The target is a family IIB HAD hydrolase from Selenomonadaceae.

Target sequence, which may be one domain of the protein: MKLAATDFDGTFAPHRQPVPASNIEAVAKWQAAGHKFGICTGRGLSLIEFELKKYPALHPDYLVCNNGAVVVNNKREFLASLCLPQETVKGLLRMSLVRQTKNPMRLLTETDMYLLDTGSTIEFGLVIPMETLSFAEAEAMEKVVQISMRCESVEEAEAVTAEVTKTYPDLIGNINRNYIDFNLKEANKRDGLRRLLKVTGWQPEETLFIGDDQNDLPAVKYFHGYTVETAEPFMKEAATKVYPSVGAMLLAHL

Starting minibinder sequence: SIFGYLTEEELEMAKRNLAKIYMRRAGKSVDNPDERLEEIKQSDEFPDFIEELERILEEQYDMFRH

Structure prediction before any mutation:
Amino acid sequence: MKLAATDFDGTFAPHRQPVPASNIEAVAKWQAAGHKFGICTGRGLSLIEFELKKYPALHPDYLVCNNGAVVVNNKREFLASLCLPQETVKGLLRMSLVRQTKNPMRLLTETDMYLLDTGSTIEFGLVIPMETLSFAEAEAMEKVVQISMRCESVEEAEAVTAEVTKTYPDLIGNINRNYIDFNLKEANKRDGLRRLLKVTGWQPEETLFIGDDQNDLPAVKYFHGYTVETAEPFMKEAATKVYPSVGAMLLAHL
Amino acid sequence: SIFGYLTEEELEMAKRNLAKIYMRRAGKSVDNPDERLEEIKQSDEFPDFIEELERILEEQYDMFRH
Repeated sequence: MKLAATDFDGTFAPHRQPVPASNIEAVAKWQAAGHKFGICTGRGLSLIEFELKKYPALHPDYLVCNNGAVVVNNKREFLASLCLPQETVKGLLRMSLVRQTKNPMRLLTETDMYLLDTGSTIEFGLVIPMETLSFAEAEAMEKVVQISMRCESVEEAEAVTAEVTKTYPDLIGNINRNYIDFNLKEANKRDGLRRLLKVTGWQPEETLFIGDDQNDLPAVKYFHGYTVETAEPFMKEAATKVYPSVGAMLLAHL
Repeated sequence: SIFGYLTEEELEMAKRNLAKIYMRRAGKSVDNPDERLEEIKQSDEFPDFIEELERILEEQYDMFRH
């Protein structure tokens, strides 16, 4: 059997567009041929589930969430979870840069996403309501896998990341424009998929990875993977082949 | 456009929730957000309401995909 893994935003669903029906049809054919399909995303479980419920015909065999920090099967049982140590969560939330910021911050657990009450005036949650936590509530939160900050600039994101990772060298700060995601260092899409295979015991004759963005690049290189026609030139140069869609890739490899 | 990304139900929920925010800013009870939304739709506020809605939804999309 073969295993397919796709990024979601910009790959399985084109940017700011719904998932094409042809992608969903191709997944059904892929699975009917005895192959495995799943999504490998930076999104937390609640955010990817929010999208998946719009597509009742789409049934991933697995999800790799939070850039690899959370791995679940088709029953949403946890196969892997890279939780931040409780003392690390408390320590990070007590840093002066965190206590002094008005930047939006989020805490993501294995299942849910919360806003931290930093005093930000930026409005969120018009479509997905989010509970706001005090600092005291956030410090008591268990099974935190990710802490995120929206900075005002990439320069601020770099400075905050440098300070946090100097204090907590077991963390990685994934920067995308003015956003930072703090996870354990081992959280990445490549290693998330490797943990999936180890825990499930699946031994695919082929692993097909497709992604469109810079954070997909290590997995594309490792799996000799693919990209879509709408991806940036550097992704097309790194990919083994460029497809017009995820569905086209799946059908070509049946 | 971010409006094309959302389902009709999601867009209506977002409008309803922004109307609740407008009610809170005005110091009003948030008991009747549908009534407030209809008032906004019929008023000179509507263009600014739609502009604010789009800005917040763009920010939410960017935050959620990260």

All structures and binding outcomes described here are computed predictions, not experimental measurements.

The first design introduces Q60E and M63W, and its predicted hold on the target is tighter than that of the starting binder. Both positions lie in the binder's third helix. Gln60 hydrogen-bonds to the backbone of the target loop at Gly125, Leu126 and Val127, and Glu60 extends this network to Ile128. Met63 rests against target Arg106, Phe124 and Met130. The larger Trp63 leaves Met130 but adds Pro104, Met105, Ser148, Met149, Arg150 and Tyr179. A carboxylate suits backbone NH groups and an indole covers more surface, so either mutation could supply the gain. This becomes the working design.

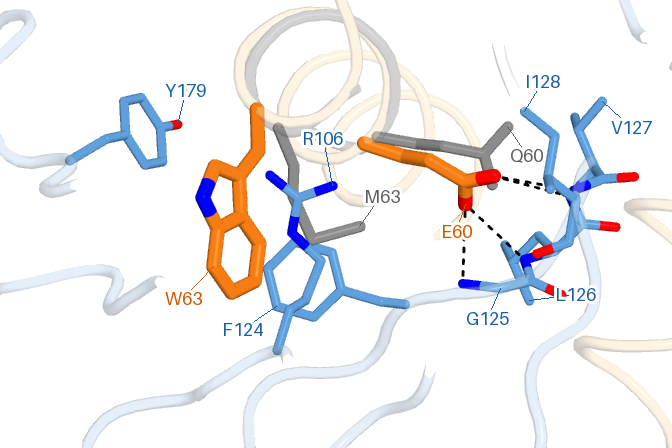
Q60E and M63W near target Arg106, Phe124 to Ile128 and Tyr179, with old side chains gray, new ones orange and target residues blue. Here and below, any dashes link polar atoms that lie close in one sampled model; the description keeps to bonds found in a majority of the models.

With L6Y and R65H, both in binder loops, the predicted affinity rises. Tyr6 lies against target Val127, as Leu6 does. Arg65 hydrogen-bonds to target His15 but places its positive charge near target Arg177, whereas His65 hydrogen-bonds to target Asp9 and Arg43. Reduced repulsion and the new bonds plausibly help, although a contribution from Tyr6 cannot be excluded. Both mutations join the working design.

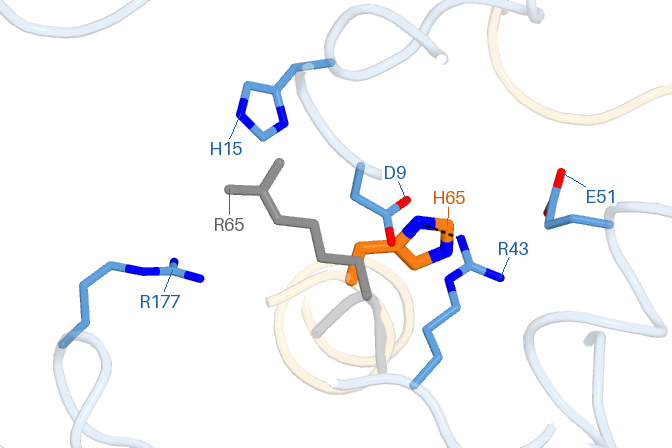
R65H with target Asp9, His15, Arg43, Glu51 and Arg177.

By the model's reckoning, the design carrying Y5W and E58L is a weaker binder than the working design. In the binder's N-terminal loop, Trp5 still meets target Arg16 but lacks the hydrogen bond that Tyr5 makes to target Glu51. In the third helix, Leu58 makes no steady contact, and the salt bridges from binder Glu58 and Asp62 to target Arg16 disappear. The missing tyrosine hydroxyl may contribute, but the two effects cannot be separated. Neither mutation is kept.

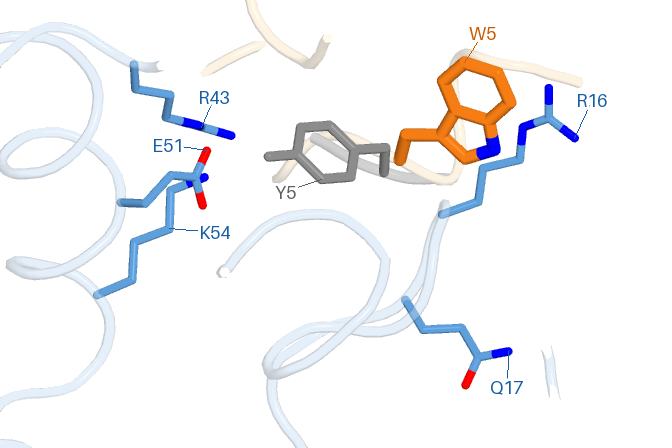
Y5W with target Arg16, Gln17, Arg43, Glu51 and Lys54.

Were the binder to take on E58L and Y61L, the expected result would be weaker binding. Both leucines touch target Arg16, but they cannot reproduce the salt bridge from Glu58 or the hydrogen bond from Tyr61 to the Arg16 backbone. Binder Glu60 also loses its bonds to target Val127 and Ile128, which suggests that the third helix sits less well against that loop. The working design is unchanged.

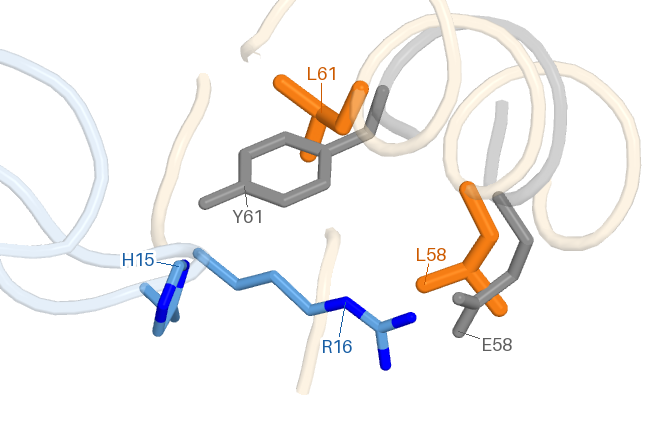
E58L and Y61L beside target His15 and Arg16.

Relative to the working design, E10R with L18N is predicted to strongly disfavor complex formation. In the binder's first helix, Glu10 forms a salt bridge with target Lys54. Arg10 puts a like charge beside that lysine, although it gains a salt bridge with target Glu51. Asn18 keeps the contact of Leu18 with target Leu126, but presents a polar amide to a hydrophobic side chain. Either mismatch could account for the large loss, and both mutations are discarded.

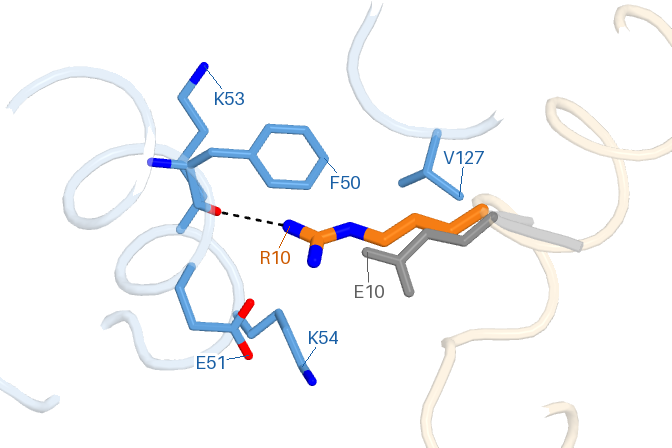
E10R with target Phe50, Glu51, Lys53, Lys54 and Val127.

Where I56T is made, the computed affinity is essentially preserved. Threonine at this third-helix position contacts target Glu123 and Leu126 just as isoleucine does, so a smaller branched side chain appears sufficient. With no clear gain, the working design retains Ile56.

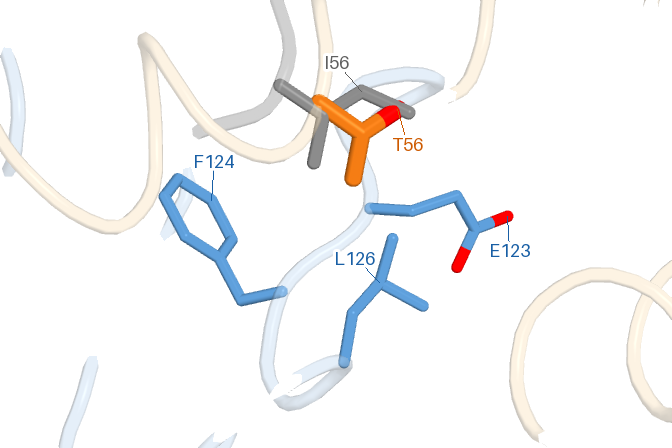
I56T beside target Glu123, Phe124 and Leu126.

The next mutation is Y61R, and the modelled hold on the target is looser. Arg61 trades the tyrosine's packing and hydrogen bond at target Arg16 for a salt bridge with target Asp9, close to the positive charge of target Arg43. The links from binder Tyr5 to target Glu51 and from binder Glu58 to target Arg16 are also lost. The new ion pair apparently fails to offset these costs, and Tyr61 stays.

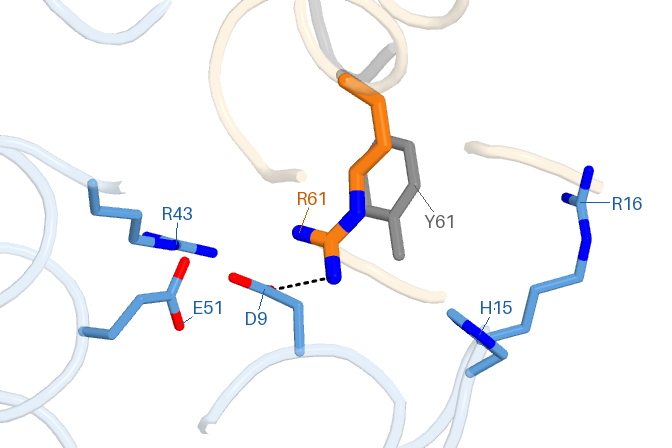
Y61R with target Asp9, His15, Arg16, Arg43 and Glu51.

With A14M and E60F, the predicted affinity falls sharply. Phe60 lies against target Phe124, Val127 and Ile128, but its ring cannot replace the hydrogen bonds from Glu60 to the loop backbone. In the first helix, Met14 reaches target Val127 as well as Leu126, while binder Tyr6 and Glu10 lose contact with Val127. The lost hydrogen bonds are a likely cause, possibly compounded by crowding at position 14. Neither mutation is carried forward.

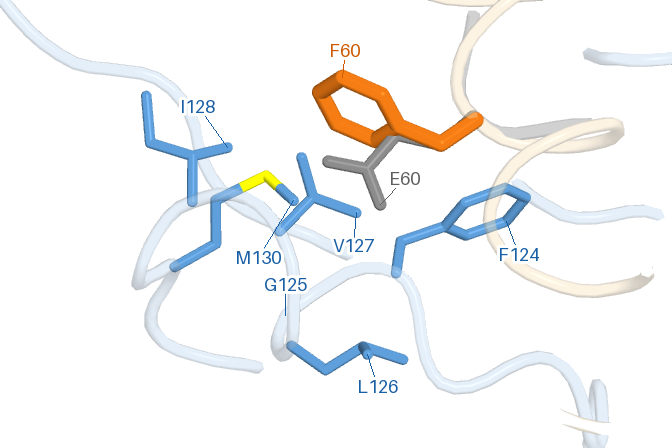
E60F with target Phe124 to Ile128 and Met130.

The model rates the F64N design a stronger binder than the working design. At the end of the third helix, Phe64 contacts target Leu47, Arg106, Met113, Ile128 and Met130. Asn64 keeps only the packing against Leu47, but hydrogen-bonds to target Arg106 and, through its own backbone, to target Arg43. Polar bonds to these arginines seem to be worth more here than broad hydrophobic contact. Binder Trp63 loses a hydrogen bond to target Ser148, which therefore appears dispensable. F64N enters the working design.

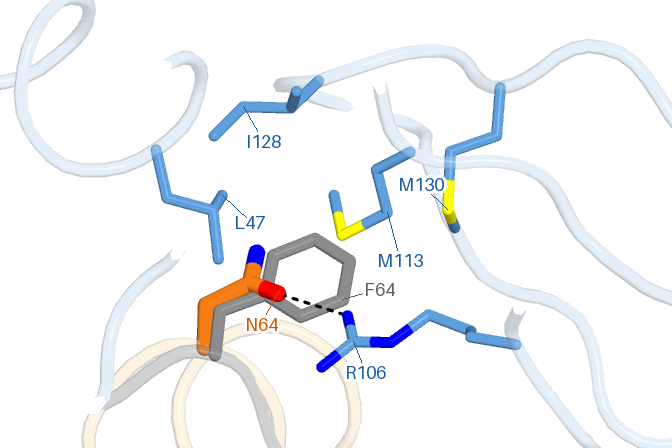
F64N with target Leu47, Arg106, Met113, Ile128 and Met130.

Adopting E60V and H65E would bring a large predicted loss of binding. Val60 touches only target Phe124 and makes none of the glutamate's bonds to the target backbone. Glu65 gives up the histidine's hydrogen bonds to target Asp9 and Arg43 in return for one to His15 and a salt bridge with Arg177. Because position 65 gains compensating contacts, position 60 is the more likely source of the loss, though it is not isolated. Both mutations are dropped.

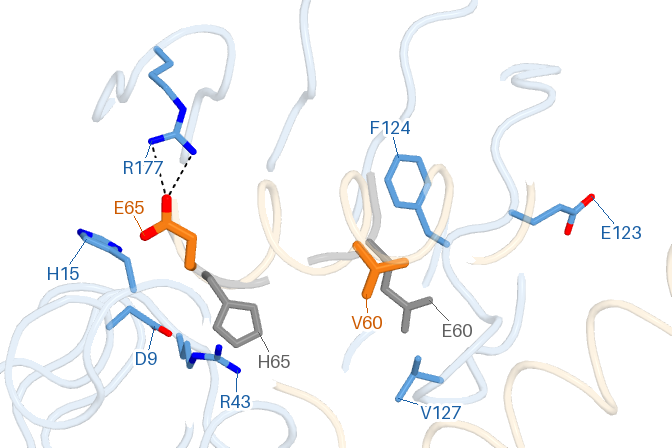
E60V and H65E with target Asp9, His15, Arg43, Phe124, Val127 and Arg177.

Compared with the working design, M13T with D62N seems to leave modelled complex formation about the same. In the first helix, Met13 rests on target Val127, which the shorter Thr13 only grazes. In the third, Asn62 loses the aspartate's salt bridges with target Arg16 and Arg177, but hydrogen-bonds to Arg16 and stays against Tyr179. A neutral polar group may thus be enough at this position. The working design stays as it is.

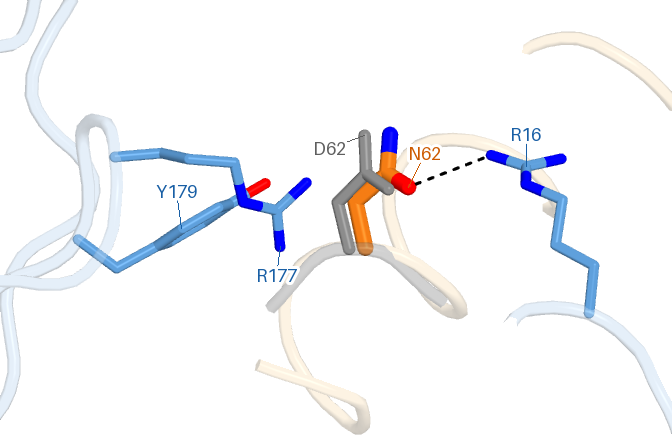
D62N beside target Arg16, Arg177 and Tyr179.

Where I2V and D62N are made together, the predicted affinity holds roughly steady. Binder position 2, in the N-terminal loop, only brushes target Arg16 with either side chain. Asn62 again hydrogen-bonds to Arg16, and here its backbone also bonds to target Arg177. This supports the inference that position 62 does not require a negative charge. Neither mutation is adopted.

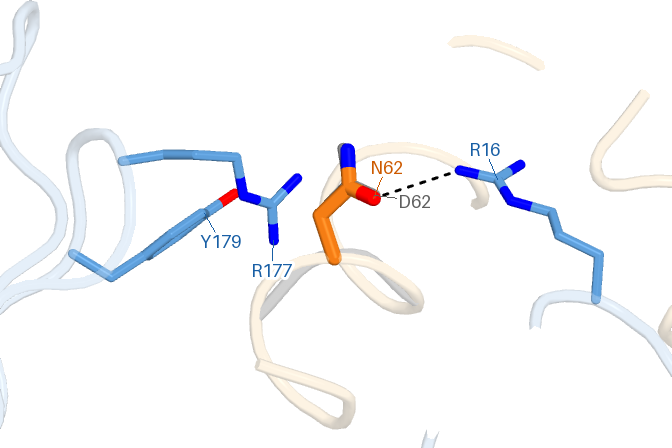
D62N with target Arg16, Arg177 and Tyr179 around it.

The mutation A14V loosens the binder's predicted hold on the target. Ala14 sits against target Leu126. Val14 additionally reaches target Val127, but binder Glu10, a helical turn away, loses its packing against target Phe50 and Val127. Glu10 also loses Val127 in the Met14 design, suggesting that extra bulk here disturbs the fit of the first helix. Ala14 is retained.

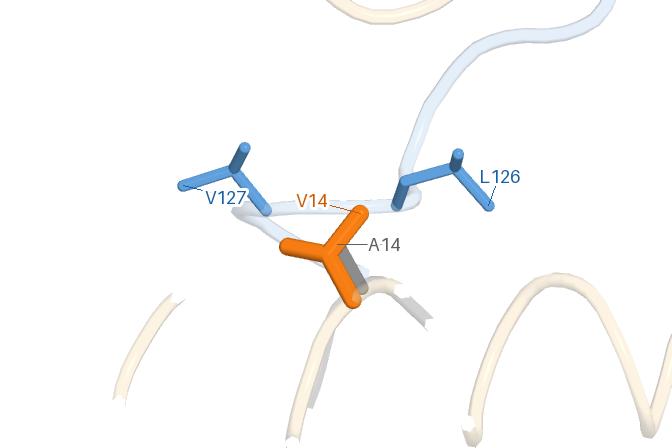
A14V beside target Leu126 and Val127.

According to the model, the design with L57V and E58I binds about as well as the working design. Val57 settles against target Val127, where Leu57 makes only marginal contact, while binder Met13 loses its contact there. Ile58 gives up the salt bridge with target Arg16. That bridge therefore either matters little or is offset by the change at position 57. The pair is not carried forward.

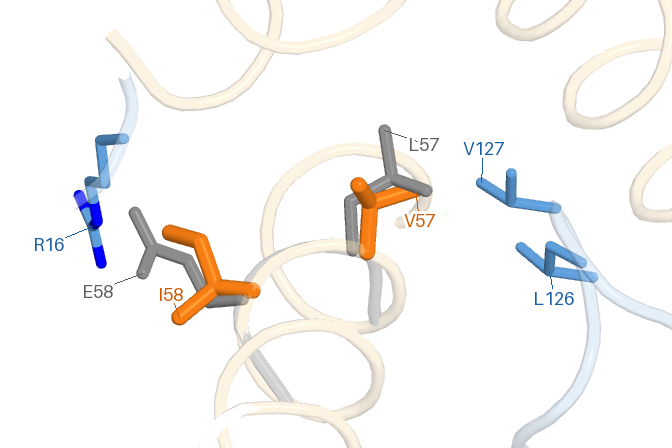
L57V and E58I with target Arg16, Leu126 and Val127.

If the binder took on E10G and D62V, binding would be expected to weaken. Gly10 has no side chain to pair with target Lys54 or to rest on Phe50 and Val127, and glycine generally destabilizes helices. Val62 still touches target Tyr179 but, unlike aspartate or asparagine, offers no polar contact to target Arg16. Either change could explain the decline, and the working design keeps Glu10 and Asp62.

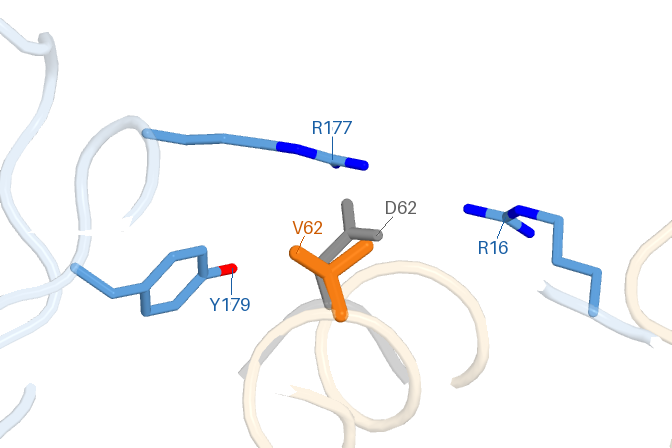
D62V beside target Arg16, Arg177 and Tyr179.

Against the working design, L53I with E60A is computed to make complex formation far less favorable. Position 53, in the binder's third helix, makes only glancing contact with target Leu126 before and after. Ala60 touches target Phe124 but loses all the hydrogen bonds to the backbone from Gly125 to Ile128. The Phe60 and Val60 designs share both this defect and the large drop, which points to Glu60 as the common factor. Neither mutation is kept.

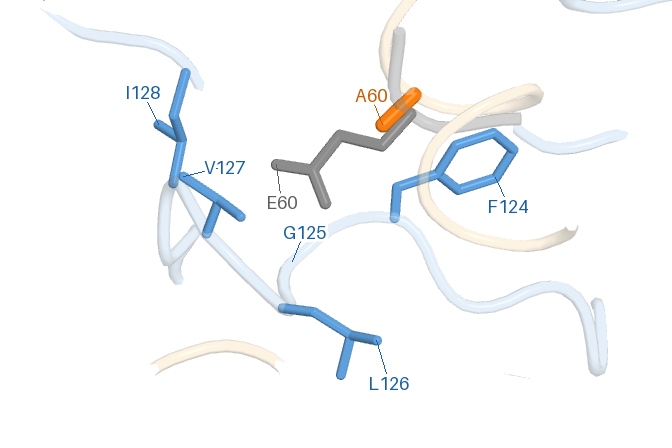
E60A with target Phe124, Gly125, Leu126, Val127 and Ile128.

The best design overall carries L6Y, Q60E, M63W, F64N and R65H. It is predicted to bind far better than the starting binder, and its interface is modelled with confidence.

Final sequence: SIFGYYTEEELEMAKRNLAKIYMRRAGKSVDNPDERLEEIKQSDEFPDFIEELERILEEEYDWNHH

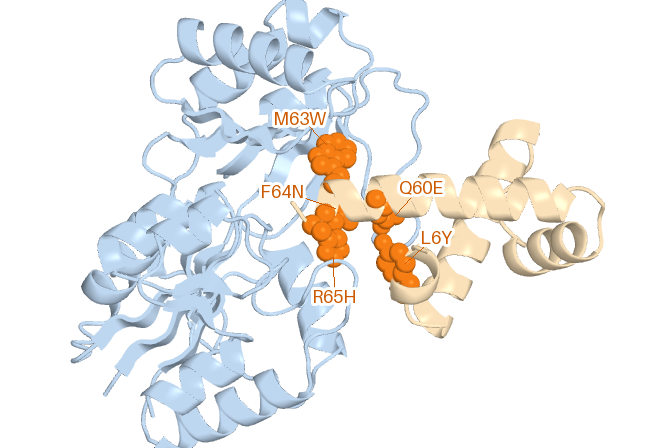
The final complex, with the target pale blue, the binder pale orange and side chains that differ from the start as orange spheres.

The predictions favor a binder anchored by the end of its third helix and the loop that follows. The most consistent preference is for glutamate at position 60, hydrogen-bonded to the target backbone from Gly125 to Ile128. Also favored are a large aromatic at 63, among target Arg106, Phe124 and Tyr179, and histidine at 65, bonded to target Asp9 and Arg43, although all three preferences rest on paired mutations. The one isolated gain is asparagine over phenylalanine at 64. Beside target Arg16, the predictions favor tyrosine at 61 and probably at 5, and accept aspartate or asparagine at 62. In the first helix, they favor a small residue at 14 against target Leu126, and probably an acidic one at 10 facing target Lys54.

Binder positions 2, 13, 56 and 57 appear to tolerate the substitutions tried, as does 58 when isoleucine accompanies Val57. The predictions argue against nonpolar side chains at 60, added bulk at 14, and arginine at 10, 61 or 65, where it lies close to the positive charge of target Lys54, Arg43 or Arg177, respectively.